Scientist: How does a binder cover exposed hydrophobic side chains and backbone while accommodating the charges around them? That is the problem at this site on a PTS EIIA type-4 domain-containing protein from Solobacterium.

The target sequence is MIPILIATHGGLAKAYFETAELLAGSITDVYTIGLYHEDSVDEFANSIEKIITDNEHLLIFVDILGGSPCISVAKNIKKGLDCECIVGINLPLFLEALTSRGSLQSARQLKEIILEFKDESILDLKKL

The starting minibinder, of 88 residues, is SAIEIVADLFRDEYGAEVRARTEGDHHHFELTVRGQRHYVTFTDNALRAVAREGEVPDEILEDIEIFFELIAEAPKVTGSQEADYSGR

A model of the two together, with the target as the first chain:
């Protein structure tokens, strides 16, 4: 099972996890971490590094380009740690990751599927 | 001032237009780079470190460099960063 980390500001990561459980039932091998206003950025980054090092084939979602979740992951990638990271998340992308991960061998394969799906994950309802 | 040191870094090293404002213990730098809006927020602790050293500390500079590398590769995407200082 390819593990998934959602790393965001505030409660966004937990909300994605809880909403996915509401829609799809019990979920395993998913980590969530949020950076709140009073949290230490260094401790947050250390927690992300630990999850990356403890999990082979980790796929990571972060919320916004250049935020502390994004930078923390980027630093770990720069120093050679093995993980895949998507900047940006929506519920269809996360649900697709949960659905597809069980039939795949690597986070890179899963990332490629999710990125191929991204343009279809947000639709103009008036065009359907 | 420390705000001007940070604003000058963004203007001089990264070609940004900069607007700074302070709300409580957070100092917001609203940037425009190649027509795209971005946001960098310094904690009060980070800004005090700038004031003590007379320059942006290396710890913060590293994160700023990564930020600008990322937004350069995604020129249509708004980026947002927090700058804090651990005192290392």
């Amino acid at each position: 099972m390819i593990p998934i980390l959602i790393a965001t500001h505030g409660g966004l990561a937990k909300a994605y996890f809880e909403t996915a459980e509401l829609l799809a039932g019990s979920i395993t091998d998913v980590y969530t971490i949020g950076l709140y206003h009073e949290d230490s950025v260094d401790e947050f980054a250390n927690s992300i590094e630990k999850i990356i090092t403890d999990n082979e084939h980790l796929l990571i979602f972060v919320d916004i380009l250049g935020g502390s979740p994004c930078i923390s992951v980027a630093k770990n990638i720069k120093k050679g740690l093995d993980c895949e990271c998507i900047v940006g998340i929506n519920l269809p992308l996360f649900l697709e990751a949960l659905t597809s991960r069980g039939s795949l061998q690597s986070a890179r394969q899963l990332k490629e599927i999710i990125l191929e799906f991204k343009d279809e994950s947000i639709l103009d309802l008036k065009k359907l | 001032s420390a705000i001007e040191i940070v604003a000058d870094l963004f203007r001089d090293e990264y070609g940004a237009e900069v607007r700074a404002r302070t709300e409580g213990d957070h100092h917001h730098f609203e940037l425009t780079v190649r027509g795209q809006r971005h946001y960098v927020t310094f904690t009060d602790n980070a800004l005090r470190a700038v004031a003590r050293e007379g320059e942006v500390p290396d710890e913060i500079l590293e994160d700023i460099e990564i930020f600008f590398e990322l937004i350069a590769e995604a020129p249509k995407v708004t980026g947002s960063q927090e700058a804090d200082y651990s005192g290392r």

Colleague: All structures and outcomes here come from computation, not from experiment. Each variant is compared with the parent sequence, the best design so far.

Scientist: What does serine in place of His26 do, on the binder's second strand?

Colleague: Predicted affinity is essentially unchanged, so the parent sequence stays. Histidine rests against target His37, which serine only grazes, suggesting that this contact contributes little.

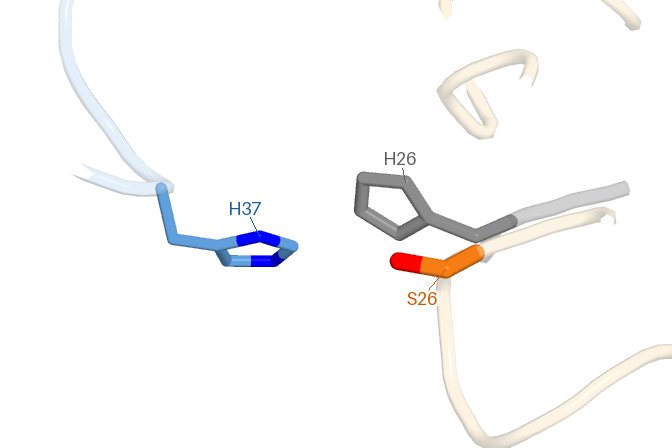
Serine in place of His26 near target His37, with the old side chain gray, the new one orange and target residues blue. Throughout, dashed lines are the polar contacts of just the one model drawn; only those that persist from model to model count as bonds in the text.

Scientist: And leucine in place of Glu82, on the fourth strand?

Colleague: Predicted affinity falls. Glutamate lies against target His9 and Ser68, hydrogen bonding to both side chains and the serine's backbone. Leucine's side chain cannot form those bonds and hardly reaches Ser68, which probably explains the loss.

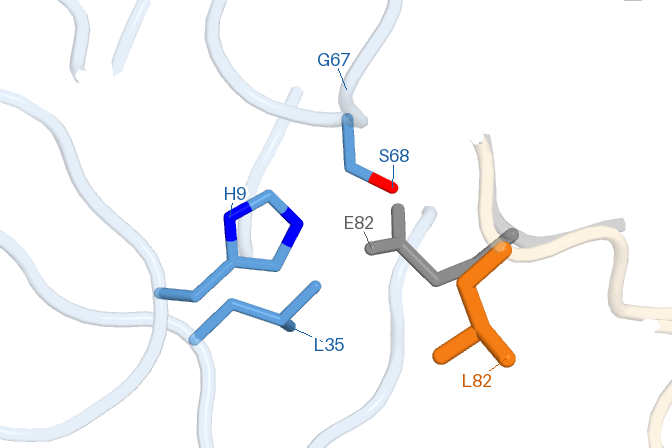
Leucine in place of Glu82, with target His9 and Ser68.

Scientist: What about aspartate in place of Glu62 with leucine in place of Phe67, both on the third helix?

Colleague: That variant comes out far behind in the prediction. In the parent sequence, Glu62 meets target Lys75 and Phe67 covers target Gly66. The variant has no reliable binding arrangement, so its contacts cannot tell us which substitution is responsible.

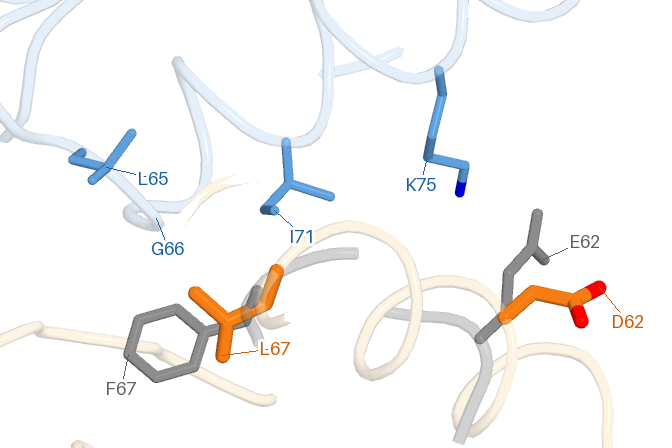
Aspartate in place of Glu62 and leucine in place of Phe67, with target Gly66 and Lys75.

Scientist: Lysine in place of Leu70, along the same helix?

Colleague: Predicted affinity is much lower. Leucine sits against target Leu65, whereas the lysine variant cannot be placed with confidence. A charge presumably suits this hydrophobic spot poorly.

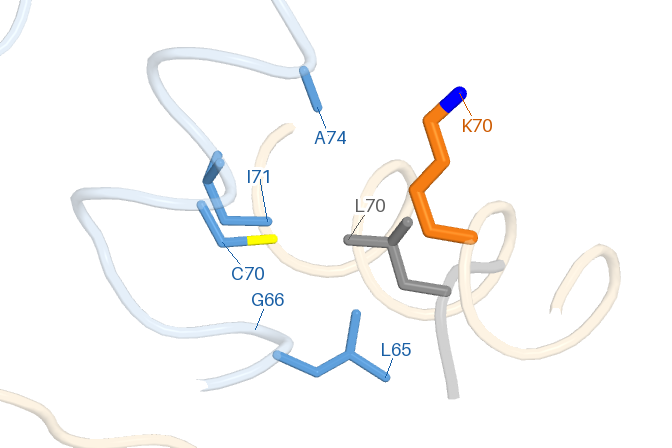
Lysine in place of Leu70, with target Leu65 and Ile71.

Scientist: Suppose that helix takes phenylalanine in place of Glu59 and glutamate in place of Asp63?

Colleague: The pair is computed to be strongly unfavorable. It removes a negative charge near target Asp42, but also lengthens binder residue 63, which contacts target Ile71 and forms a salt bridge with Lys75. No dependable complex emerges. The acid's length may matter, though the new ring could also be responsible.

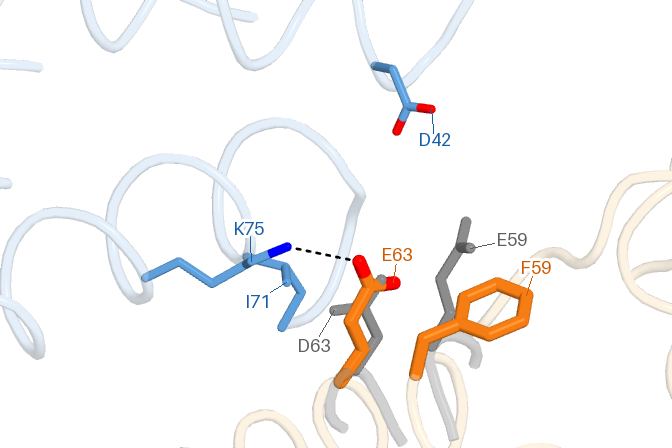
Phenylalanine in place of Glu59 and glutamate in place of Asp63, with target Asp42, Ile71 and Lys75.

Scientist: How about glutamine in place of Glu62 with tyrosine in place of Asp63?

Colleague: It is inferior by the score. Glutamine gains a hydrogen bond to target Lys75, and tyrosine lies against target Val41 and Ile71. However, the salt bridge disappears, and the binder's own Ile71 loses contact with target Leu65. The gains apparently fail to repay those losses.

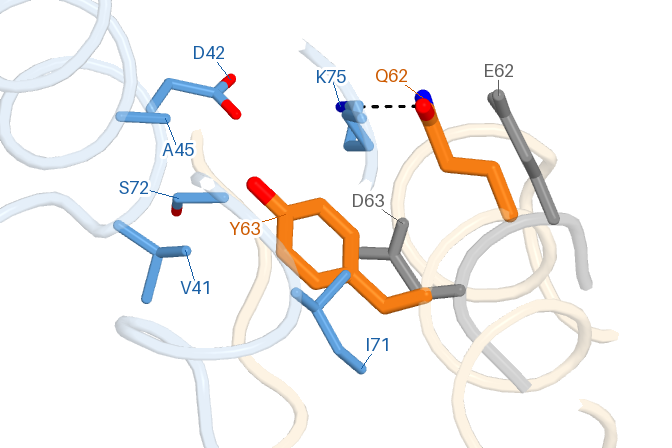
Glutamine in place of Glu62 and tyrosine in place of Asp63, with target Val41, Ile71 and Lys75.

Scientist: And arginine in place of Ile66 on the helix, with leucine in place of Gln81 on the fourth strand?

Colleague: Predicted affinity falls sharply. Ile66 nestles against target Ile71 and Lys75, while Gln81 only skims the target. The variant's placement is uncertain. Repulsion between arginine and target Lys75 is plausible, but the two substitutions are not separated.

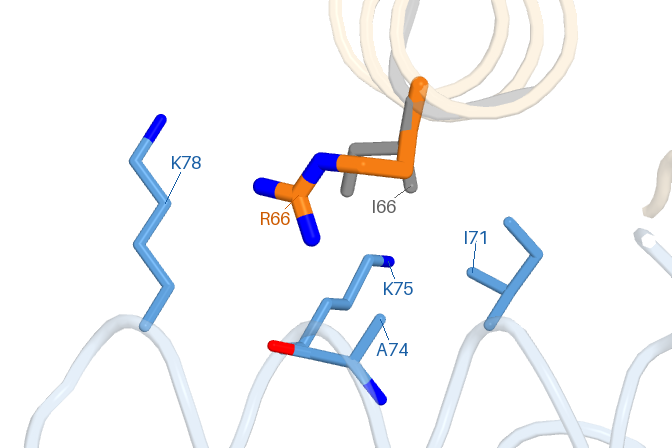
Arginine in place of Ile66, with target Ile71, Lys75 and Lys78.

Scientist: What of leucine in place of Phe67 with phenylalanine in place of Gln81?

Colleague: This is far inferior by the score. The ring over target Gly66 is gone, and adding one at the lightly engaged position 81 yields no convincing complex. Both variants with leucine at 67 fare badly, hinting that the ring matters, although each carries another substitution.

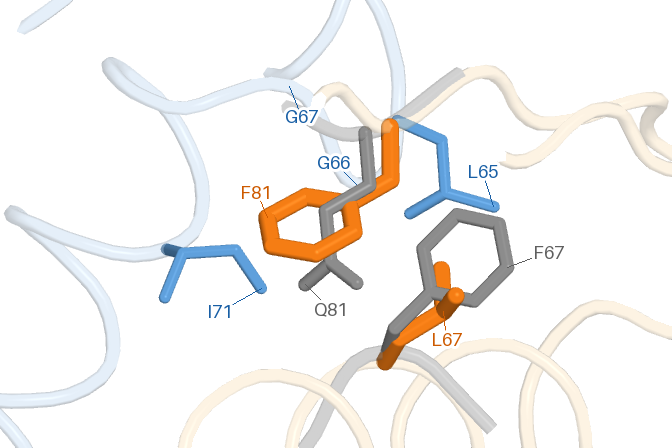
Leucine in place of Phe67 and phenylalanine in place of Gln81, with target Gly66, Gly67 and Ile71.

Scientist: Valine in place of Glu59, with histidine in place of Ser80 on the fourth strand?

Colleague: Predicted affinity rises, and both enter the parent sequence. Valine makes no lasting target contact, but removes the negative charge near target Asp42. Histidine, like serine, touches target Ile64 and forms backbone hydrogen bonds with target Leu65 and Gly67. Binder Leu70 loses its contact with Leu65. Relieved repulsion could explain the gain, but neither substitution can be credited alone.

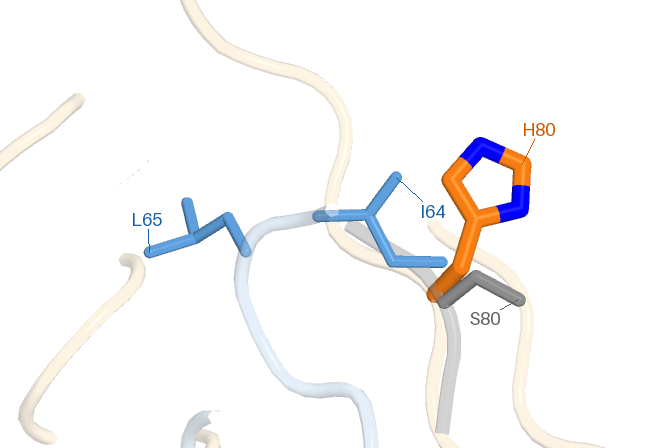
Histidine in place of Ser80, with target Ile64 and Leu65.

Scientist: Then histidine in place of Phe67 with asparagine in place of His80?

Colleague: The prediction puts it far behind. Histidine still covers target Gly66 and adds a hydrogen bond to its backbone, while binder Gln81 gains contact with target Ile71. But residue 80 loses its backbone bond to target Leu65, binder Val77 parts from that leucine, and binder Ile66 from target Lys78. Those scattered losses may outweigh the gains.

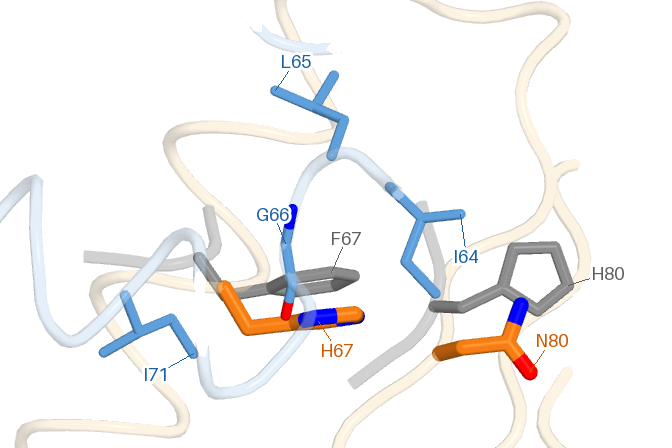
Histidine in place of Phe67 and asparagine in place of His80, with target Ile64, Leu65 and Gly66.

Scientist: What does glutamine in place of Phe67 do alone?

Colleague: Predicted affinity is much lower, and no trustworthy binding arrangement remains. Target Gly66 has no side chain, so its backbone is open to a flat ring. A large nonpolar face seems to suit it best, consistent with the leucine and histidine variants.

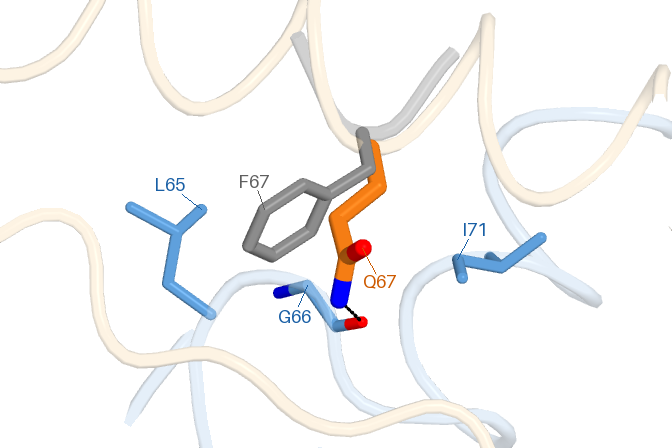
Glutamine in place of Phe67, with target Leu65, Gly66 and Ile71.

Scientist: And methionine in place of Asp63?

Colleague: That is computed to be unfavorable. Methionine gives up the salt bridge to target Lys75 and merely brushes target Val41, Ser68 and Ile71, apparently a poor exchange.

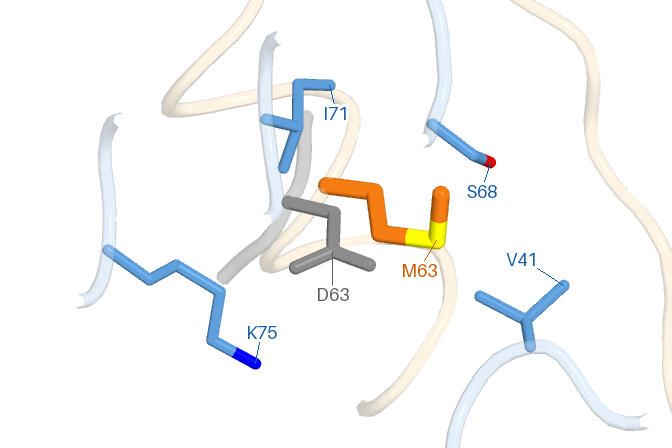
Methionine in place of Asp63, with target Val41, Ser68, Ile71 and Lys75.

Scientist: What about tryptophan in place of Ala74, in the loop after the third helix?

Colleague: It comes out ahead in the prediction and joins the parent sequence. Alanine scarcely reaches target Leu65, whereas tryptophan lies against it, and binder Leu70 regains its contact there too. The large ring probably helps shield that leucine from water.

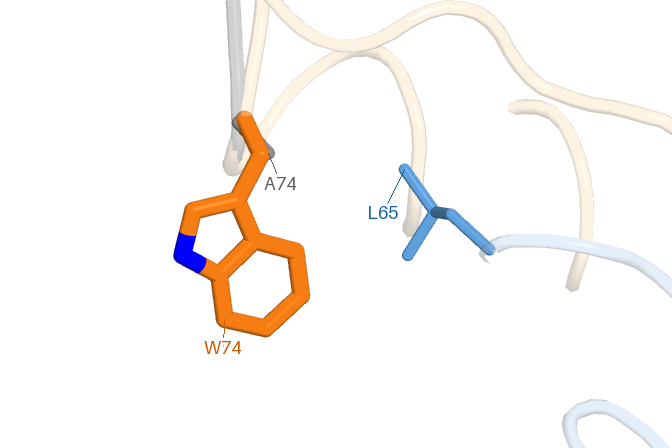
Tryptophan in place of Ala74, with target Leu65.

Scientist: Asparagine in place of Leu70?

Colleague: Predicted affinity falls steeply. Asparagine still touches target Leu65, so the contacts do not explain it. As with lysine, burying a polar group may be costly.

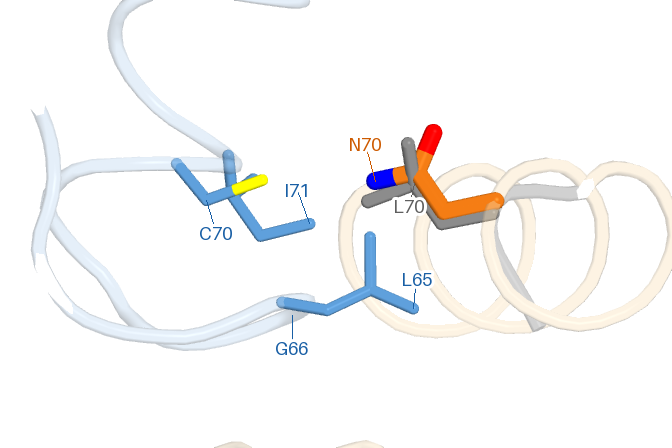
Asparagine in place of Leu70, with target Leu65 and Ile71.

Scientist: How about alanine in place of Gly79 with lysine in place of Glu82, both on the fourth strand?

Colleague: By the score, it is inferior. Alanine makes fuller contact with target Leu65, and binder Glu62 picks up target Lys75. But the new lysine only grazes target His37 and Ser68, and binder Asp84 leaves target Val41. Losing glutamate's hydrogen bonds is the likely cost, as with leucine there.

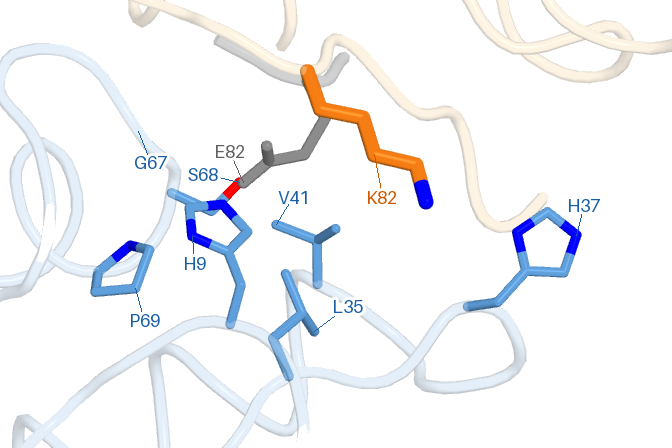
Lysine in place of Glu82, with target His9, His37 and Ser68.

Scientist: And glutamate in place of both Asp63 and Leu70?

Colleague: Predicted affinity is far lower, with no credible placement on the target. One substitution lengthens the acid paired with target Lys75, and the other puts charge where leucine meets target Leu65. Either could be responsible.

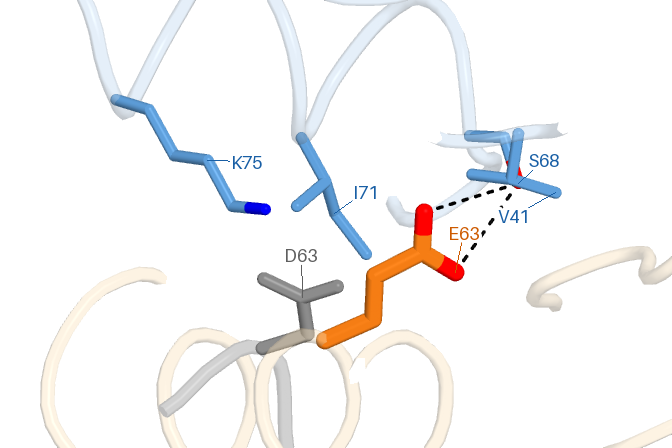
Glutamate in place of Asp63, with target Ile71 and Lys75.

Scientist: Which design is best overall?

Colleague: The one with valine in place of Glu59, tryptophan in place of Ala74 and histidine in place of Ser80. Its predicted affinity is much higher than the starting design's, and its interface is modelled with confidence.

Its sequence is SAIEIVADLFRDEYGAEVRARTEGDHHHFELTVRGQRHYVTFTDNALRAVAREGEVPDVILEDIEIFFELIAEWPKVTGHQEADYSGR

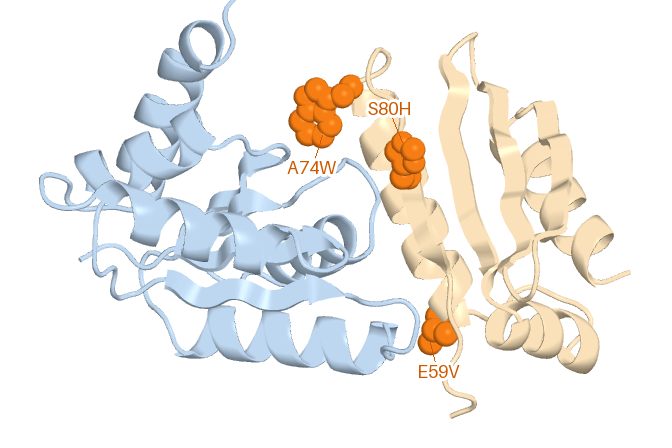
The whole final complex, with the target pale blue, the binder pale orange and the substituted side chains Val59, Trp74 and His80 as orange spheres.

Scientist: So what does this target want from a binder?

Colleague: The predictions favor a nonpolar center: binder Leu70, Trp74 and Val77 around target Leu65, Phe67 over target Gly66, and Ile66 against target Ile71. Alongside, the backbone of binder residue 80 pairs with target Leu65 and Gly67.

They also favor acids with specific partners: Asp63 for target Lys75, and Glu82 for target His9 and Ser68. Binder Glu69 pairs with target Lys78, though no variant tests it. Avoid polar side chains at binder positions 67 and 70, losing the ring at 67, and replacing the acids at 63 and 82. More tentatively, keep positive charge away from position 66, and negative charge away from position 59, beside target Asp42.